The target was a bacterial DNA-binding protein with this sequence: MNKLRVVIDTNILVSSILIQSSLPDIAFKAARKNGIILLSDVTSQELQEVLTRSKFDQYISLDIRYQFLTKIKLESEQIFISELIKECRDPKDNKFLEVAVNGNATYIITGDKDLLELHPFRGISILTPRQFLELIGEAQP

The starting binder was a nanobody, numbered sequentially along its chain: QVQLQESGGGLVQAGGSLRLSCAASGSIAGANKMTWYRQAPGKQREWVATMFSDGLLQYASSVEGRFTLSRDNAKNTVYLQMNSLKPEDTAVYYCNLVIRVNMYWGQGTQVTVSS

The predicted pose of the binder on its target:
């Protein structure tokens, strides 16, 4: 039985842990429930770097943020990047396309307009959290 | 549960044509997308073409202009018309269907293109 294969933009994951029941949080939970989240070394390192910034100390303790990092890395599939991608105006965003192409992703979930404008990319759907939830039938009124 | 069955593969000489079928055991009308992949021996699985729910079609650059997707909703079947076949098109072709939260795969059909 194959599940959906989902790449999630770092900012969506950060928003998910910061704001419970937000669209990013609901989309992240739906992706975990119905599929497997894909990570590369580069996207894993970015998530850890961003989420451990001290500015988040006032919202969520560092211990809880590390627990989240550990859990997501354990539950995710690690993707080895063999094909590099150069499509985004901001080269830093190419890493999500690379994970998705090399990992045969079904979806990329992002709020980044540069990524969204590439939708669809090689059969991969690039969607906002709202669009993803609507498409998989998890959107609620 | 939807089951997918690919058919239409076989042995063909270079320059020839084949039409692959992917027959679903249930309705494909609600599908988010249907995709053909292929895998040659010893190689990673390669994306070939996708039909999206809004009718948009995408093709890999290696097959664009030679392969055409179509569907017959009454038969719950998606087709891949493969023209001007080359030896490098030799692979097992797999159909993939995404409906909401579920992803389904067929067992594959062999395409062999001889020079």
């Amino acid at each position: 039985m194959n599940k959906l294969r989902v790449v999630i933009d770092t900012n969506i994951l950060v928003s998910s842990i910061l704001i419970q029941s937000s669209l990013p949080d609901i989309a992240f939970k739906a992706a975990r429930k119905n599929g497997i989240i894909l990570l590369s070394d580069v996207t894993s390192q970015e998530l850890q770097e961003v989420l451990t910034r001290s500015k988040f100390d006032q919202y969520i303790s560092l211990d809880i943020r590390y627990q989240f990092l550990t859990k997501i890395k354990l539950e995710s599939e690690q993707i080895f990047i063999s094909e590099l991608i150069k499509e985004c105006r901001d080269p830093k965003d190419n890493k999500f396309l690379e994970v998705a192409v090399n990992g045969n992703a079904t979806y990329i979930i992002t709020g980044d307009k540069d990524l969204l404008e590439l939708h669809p990319f090689r059969g991969i759907s690039i969607l906002t959290p709202r669009q993803f939830l609507e498409l998989i039938g998890e959107a609620q009124p | 549960q939807v089951q997918l069955q690919e058919s239409g593969g076989g042995l063909v000489q270079a320059g020839g044509s084949l039409r692959l079928s992917c027959a679903a055991s249930g309705s494909i009308a609600g599908a988010n997308k249907m995709t053909w992949y292929r895998q040659a021996p010893g190689k990673q699985r390669e994306w070939v073409a996708t039909m999206f729910s809004d009718g948009l079609l995408q093709y890999a650059s290696s097959v664009e202009g030679r392969f055409t997707l179509s569907r017959d909703n009454a038969k719950n079947t998606v087709y891949l018309q493969m023209n001007s076949l080359k030896p490098e098109d030799t692979a097992v072709y797999y159909c993939n269907l995404v409906i909401r939260v579920n992803m389904y795969w067929g067992q594959g059909t062999q395409v062999t293109v001889s020079s």

All structures and binding effects described here were predicted by computation, and none was measured.

The first variant carried K33N in the binder's CDR1, and predicted binding was essentially unchanged. Lysine had hydrogen-bonded to target S125 and the backbone of T106 and G123, which the shorter asparagine only grazed. Binder V98 also lost contact with T106, but binder N32 gained a hydrogen bond to target Y107, perhaps in compensation. The starting design remained the baseline, the best design so far and the one on which new replacements were made.

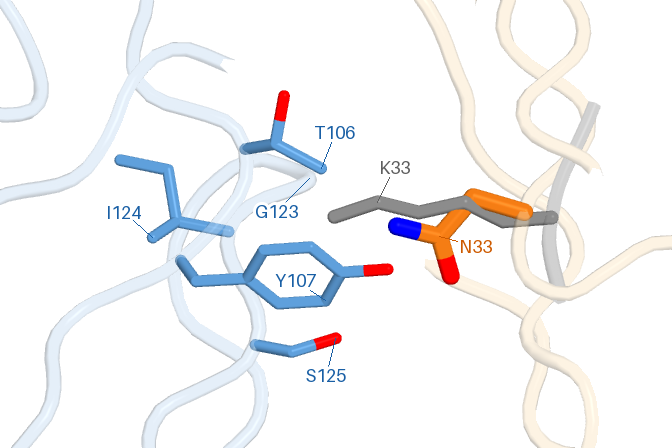
K33N near target T106, Y107, G123, I124 and S125, with the old side chain gray, the new one orange and target residues blue. In every panel, a dashed line is a polar contact in that particular model; the discussion ignores those that don't recur across predictions.

V101E, in CDR3, gave a far poorer predicted binder. Valine had rested against target N34 and I136, whereas the variant could not be placed reliably on the target. A charge may have been costly on this partly nonpolar patch.

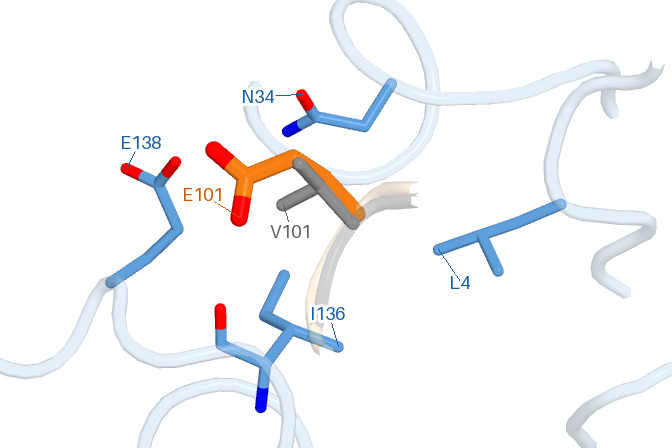
V101E laid onto the earlier design's pose, with target L4, N34, I136 and E138.

V101P at the same position weakened predicted binding. Again no dependable pose emerged, so I could only infer that proline's constrained backbone disturbed the loop facing target N34 and I136.

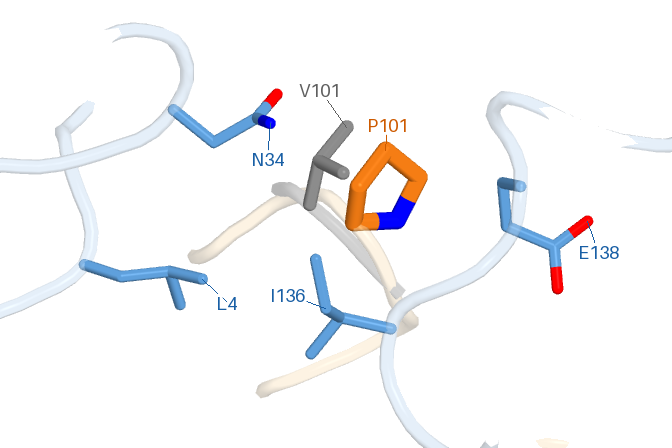
V101P with target L4, N34, I136 and E138.

Next came N32I in CDR1 with F52D in CDR2, and predicted binding was much weaker. Binder N32 had hydrogen-bonded to the backbone of target L135, and binder F52 had lain against target P120 and G123. Isoleucine's side chain cannot make that bond, and aspartate has no ring to set against proline. The variant's pose was uncertain, and either replacement could have been responsible.

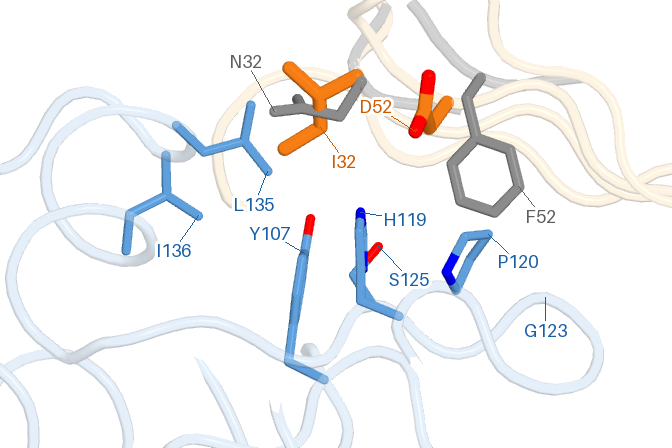
N32I and F52D with target Y107, P120, G123 and L135.

L56Y in CDR2 left predicted binding about level. Tyrosine touched target P120 just as leucine had, so the larger ring found no new partner. The baseline kept leucine.

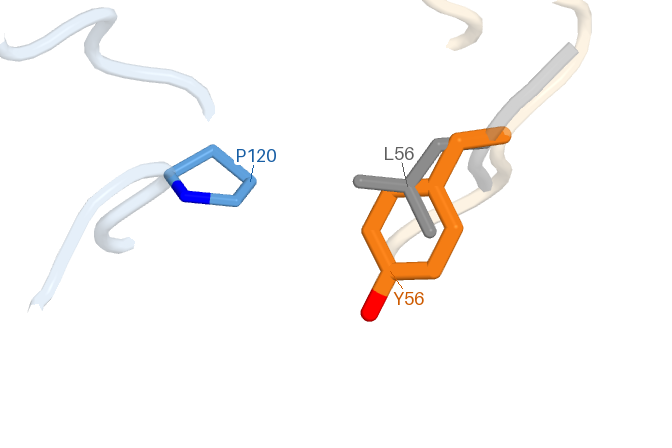
L56Y beside target P120.

With N32D, the variant was a comparable predicted binder and was not adopted. Aspartate stayed against target L135 but lost asparagine's hydrogen bond to its backbone, suggesting that this bond alone mattered little here.

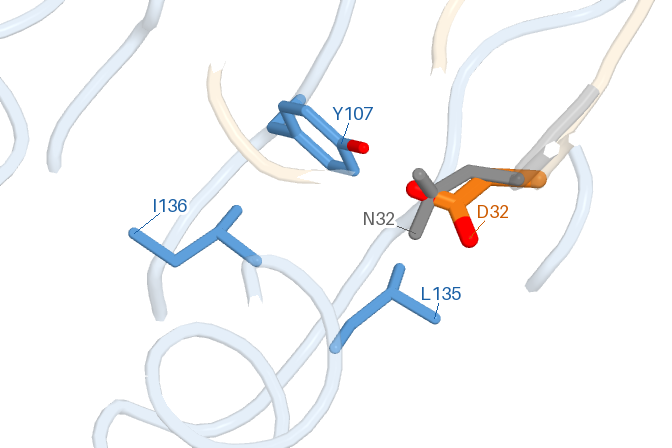
N32D with target Y107, L135 and I136.

Pairing N32V with T50I in CDR2 produced a much poorer predicted binder. Binder N32 had bonded to target L135 and binder T50 had sat against target G123, but the variant had no trustworthy pose. Both replacements removed polar groups, and isoleucine may also have crowded the glycine; I could not separate their effects.

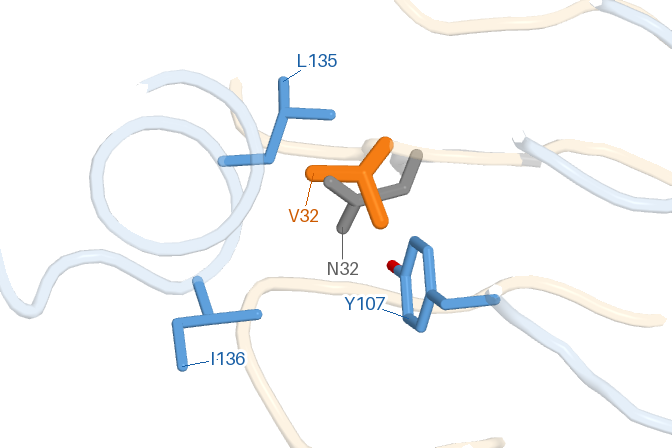
N32V with target Y107, L135 and I136.

K33Q strengthened predicted binding. Glutamine kept the hydrogen bonds to target S125 and the G123 backbone, although both it and binder V98 let go of target T106. Binder N32 gained a bond to target Y107, and binder Q58 reached target F121. Asparagine at position 33 had also allowed the Y107 bond, so glutamine's advantage plausibly lay in being long enough to keep its own bonds too. This variant became the baseline.

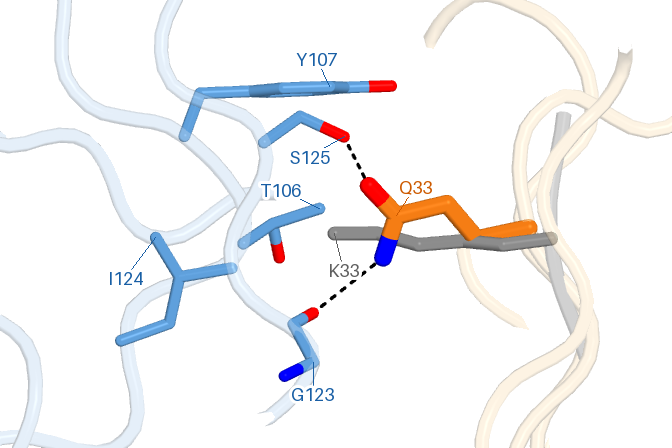
K33Q with target T106, Y107, G123, I124 and S125.

L56W together with M103L in CDR3 made a poorer predicted binder. Tryptophan still met target P120. Leucine retained methionine's contacts with target N2 and L4 and added a backbone hydrogen bond to N2, while binder V98 regained target T106. These contacts did not explain the decline.

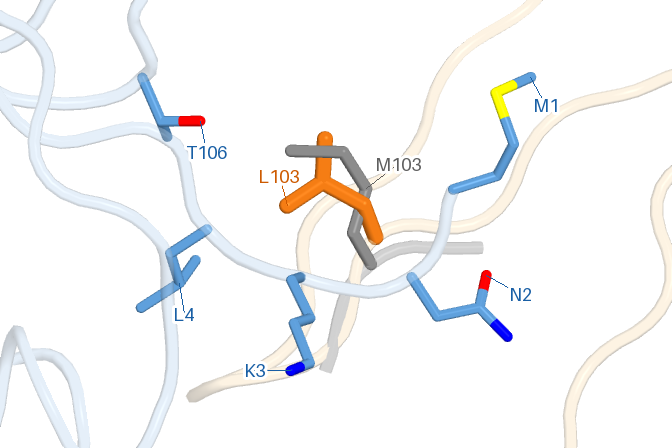
M103L with target M1, N2, K3, L4 and T106.

For T50E with L56Q, predicted binding was far weaker. The original residues had lain against target G123 and P120, respectively, and no reliable pose was found without them. Glycine and proline offer little to a buried charge or amide, which might account for the result, though neither replacement was tested alone.

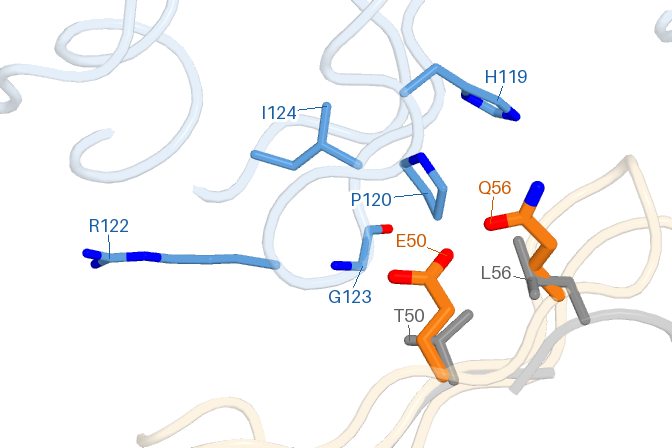
T50E and L56Q laid onto the earlier design's pose, with target H119, P120, R122, G123 and I124.

Combining Q58E in CDR2 with N102M in CDR3 gave a better predicted binder. Glutamate stayed against target P120, F121 and R122, keeping hydrogen bonds to the R122 and G123 backbone while losing the one to P120. Its charge may have suited the nearby arginine, although no salt bridge appeared. Binder position 102 left target M1 and just brushed N2, while binder F52 and V98 picked up target H119 and T106, respectively. Neither replacement could be credited alone, and both entered the baseline.

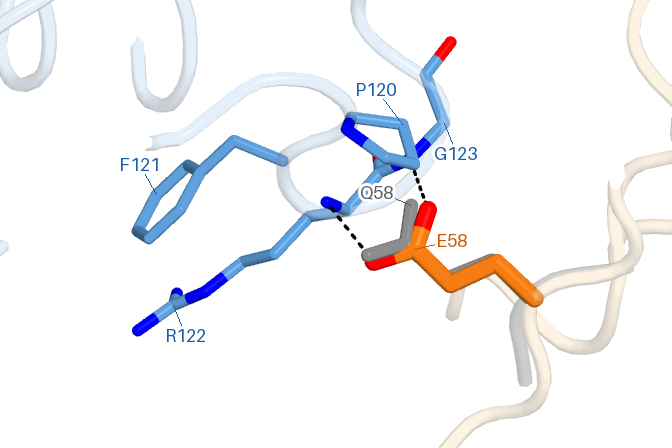
Q58E with target P120, F121, R122 and G123.

M103L by itself made no appreciable difference to predicted binding. Both residues formed a backbone hydrogen bond with target N2, and leucine traded contact with T106 for K3 and L4. That hinted that L56W had caused the earlier pair's decline, although the baseline had since changed. Methionine stayed.

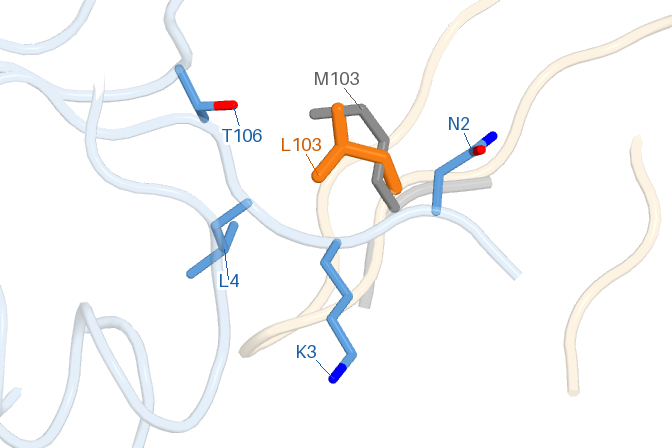
M103L with target N2, K3, L4 and T106.

N32D was then tried on this baseline, and predicted binding was much weaker. Asparagine now bonded to target Y107 as well as the L135 backbone, and aspartate lost both bonds. Binder Q33 also switched its backbone partner from target G123 to T106, and binder F52 lost target H119. A replacement tolerated earlier had become costly, possibly because it now disrupted a larger network.

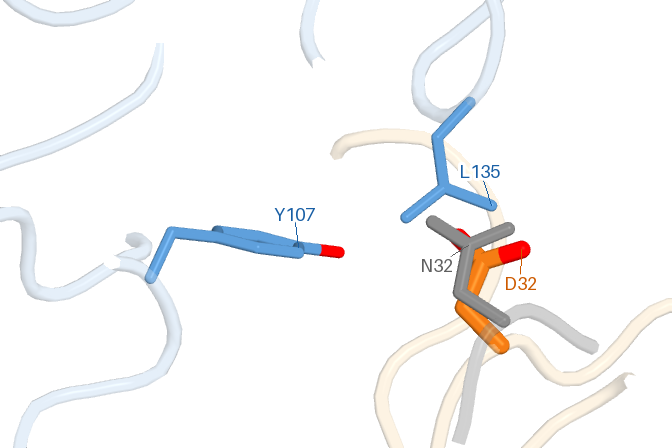
N32D with target Y107 and L135.

Q33V yielded a poorer predicted binder. Glutamine's hydrogen bonds to target G123 and S125 disappeared, and the short, nonpolar valine scarcely reached the surface. This supported the idea that the position benefited from both length and a polar tip.

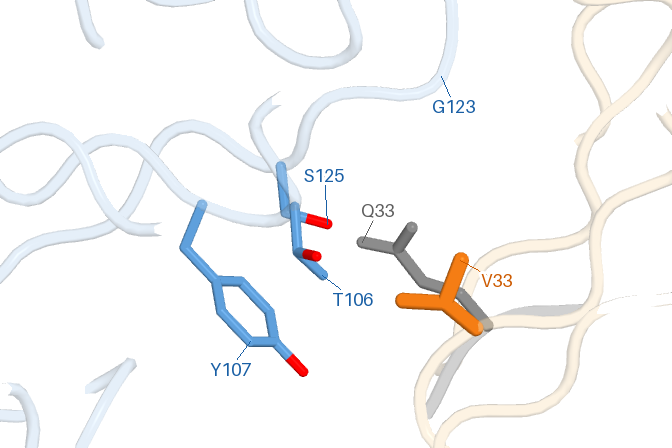
Q33V with target T106, Y107, G123 and S125.

With V101W, predicted binding was stronger. Valine had touched only target N34 and I136; tryptophan also reached L4, A30, A31, F132 and E138, hydrogen-bonded to E138 and paired its backbone with that of L4. Next door, binder R100 gained a salt bridge to target E138 and a hydrogen bond to the I136 backbone. Filling this largely nonpolar site apparently helped outweigh losses elsewhere, including the bond from binder N32 to target Y107. The replacement joined the baseline.

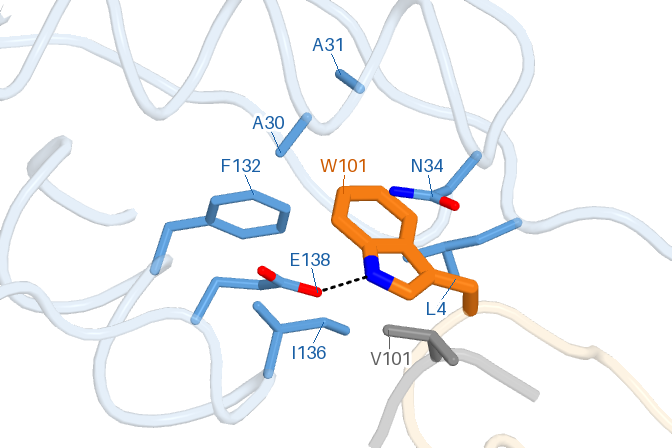
V101W with target L4, A30, A31, N34, F132, I136 and E138.

M103L on the new baseline left predicted binding much as it was. The backbone bond to target N2 persisted, while packing shifted from target L4 and R5 to N2, K3 and L4. Either nonpolar side chain seemed adequate, and methionine was retained.

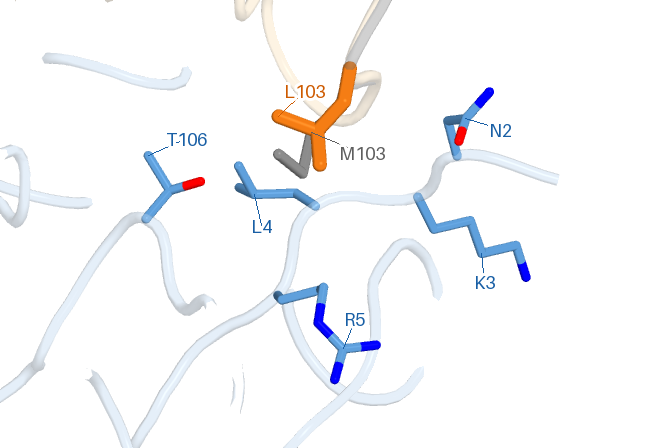
M103L with target N2, K3, L4, R5 and T106.

A29S in CDR1 gave a similar predicted binder and was not carried forward. Neither alanine nor serine made a lasting contact with the target, which probably explained the indifference.

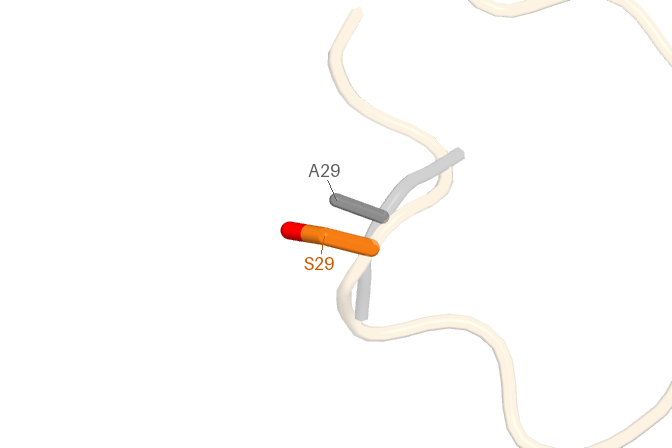
A29S, with no target residue close enough to be drawn.

After E58H, predicted binding was about the same, so glutamate stayed. Histidine kept only the contact with target P120, giving up F121, R122 and the backbone hydrogen bonds. Binder F52 lost target S125, while binder framework residue Q44 gained a hydrogen bond to target S82. That gain may have compensated, or glutamate's contacts may have mattered less than they appeared to.

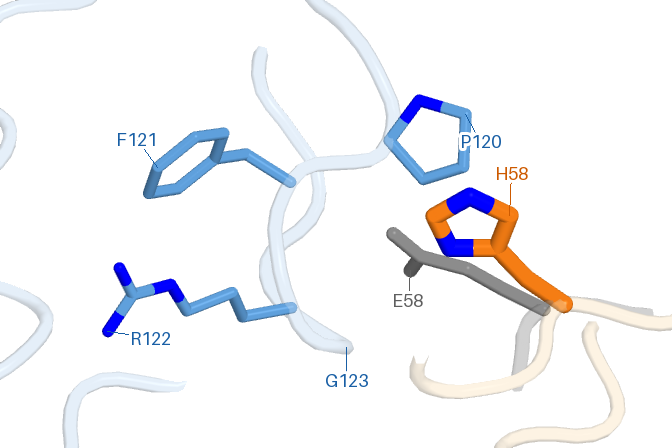
E58H with target P120, F121, R122 and G123.

The best design therefore carried K33Q, Q58E, V101W and N102M. It was a far better predicted binder than the start, with a confidently modelled interface and this sequence: QVQLQESGGGLVQAGGSLRLSCAASGSIAGANQMTWYRQAPGKQREWVATMFSDGLLEYASSVEGRFTLSRDNAKNTVYLQMNSLKPEDTAVYYCNLVIRWMMYWGQGTQVTVSS

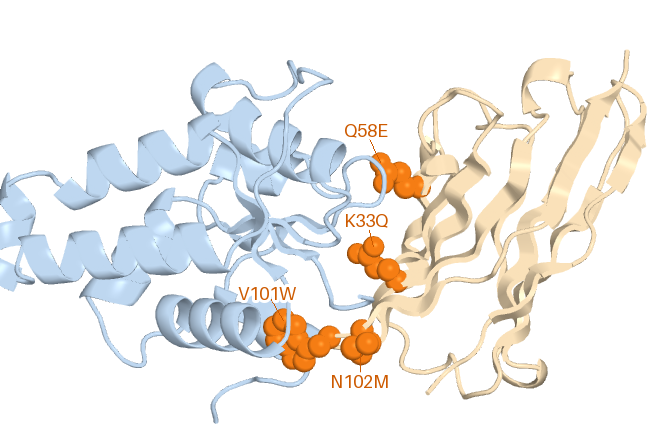
The final complex, with the target pale blue, the binder pale orange and side chains that differ from the start as orange spheres.

So what did this target want from a binder? In CDR3, the predictions favored a large aromatic residue at position 101, lying among target L4, A30, A31, F132 and I136, with binder R100 beside it to pair with target E138. Methionine or leucine served at binder position 103, whose backbone bonded to target N2. In CDR1 they favored neutral amides: asparagine at 32 for the target's L135 backbone, and glutamine at 33 to reach target G123 and S125.

The target loop from P120 to G123 was covered by binder W47, T50, F52, L56 and E58, a mostly uncharged face that accepted tyrosine at 56 and histidine at 58. The predictions argued against glutamate or proline at binder position 101, valine at 33, and aspartate at 32 once the surrounding network had formed. Less certainly, because they were tried only in pairs, they also disfavored nonpolar residues at 32, isoleucine or glutamate at 50, aspartate at 52, and tryptophan or glutamine at 56.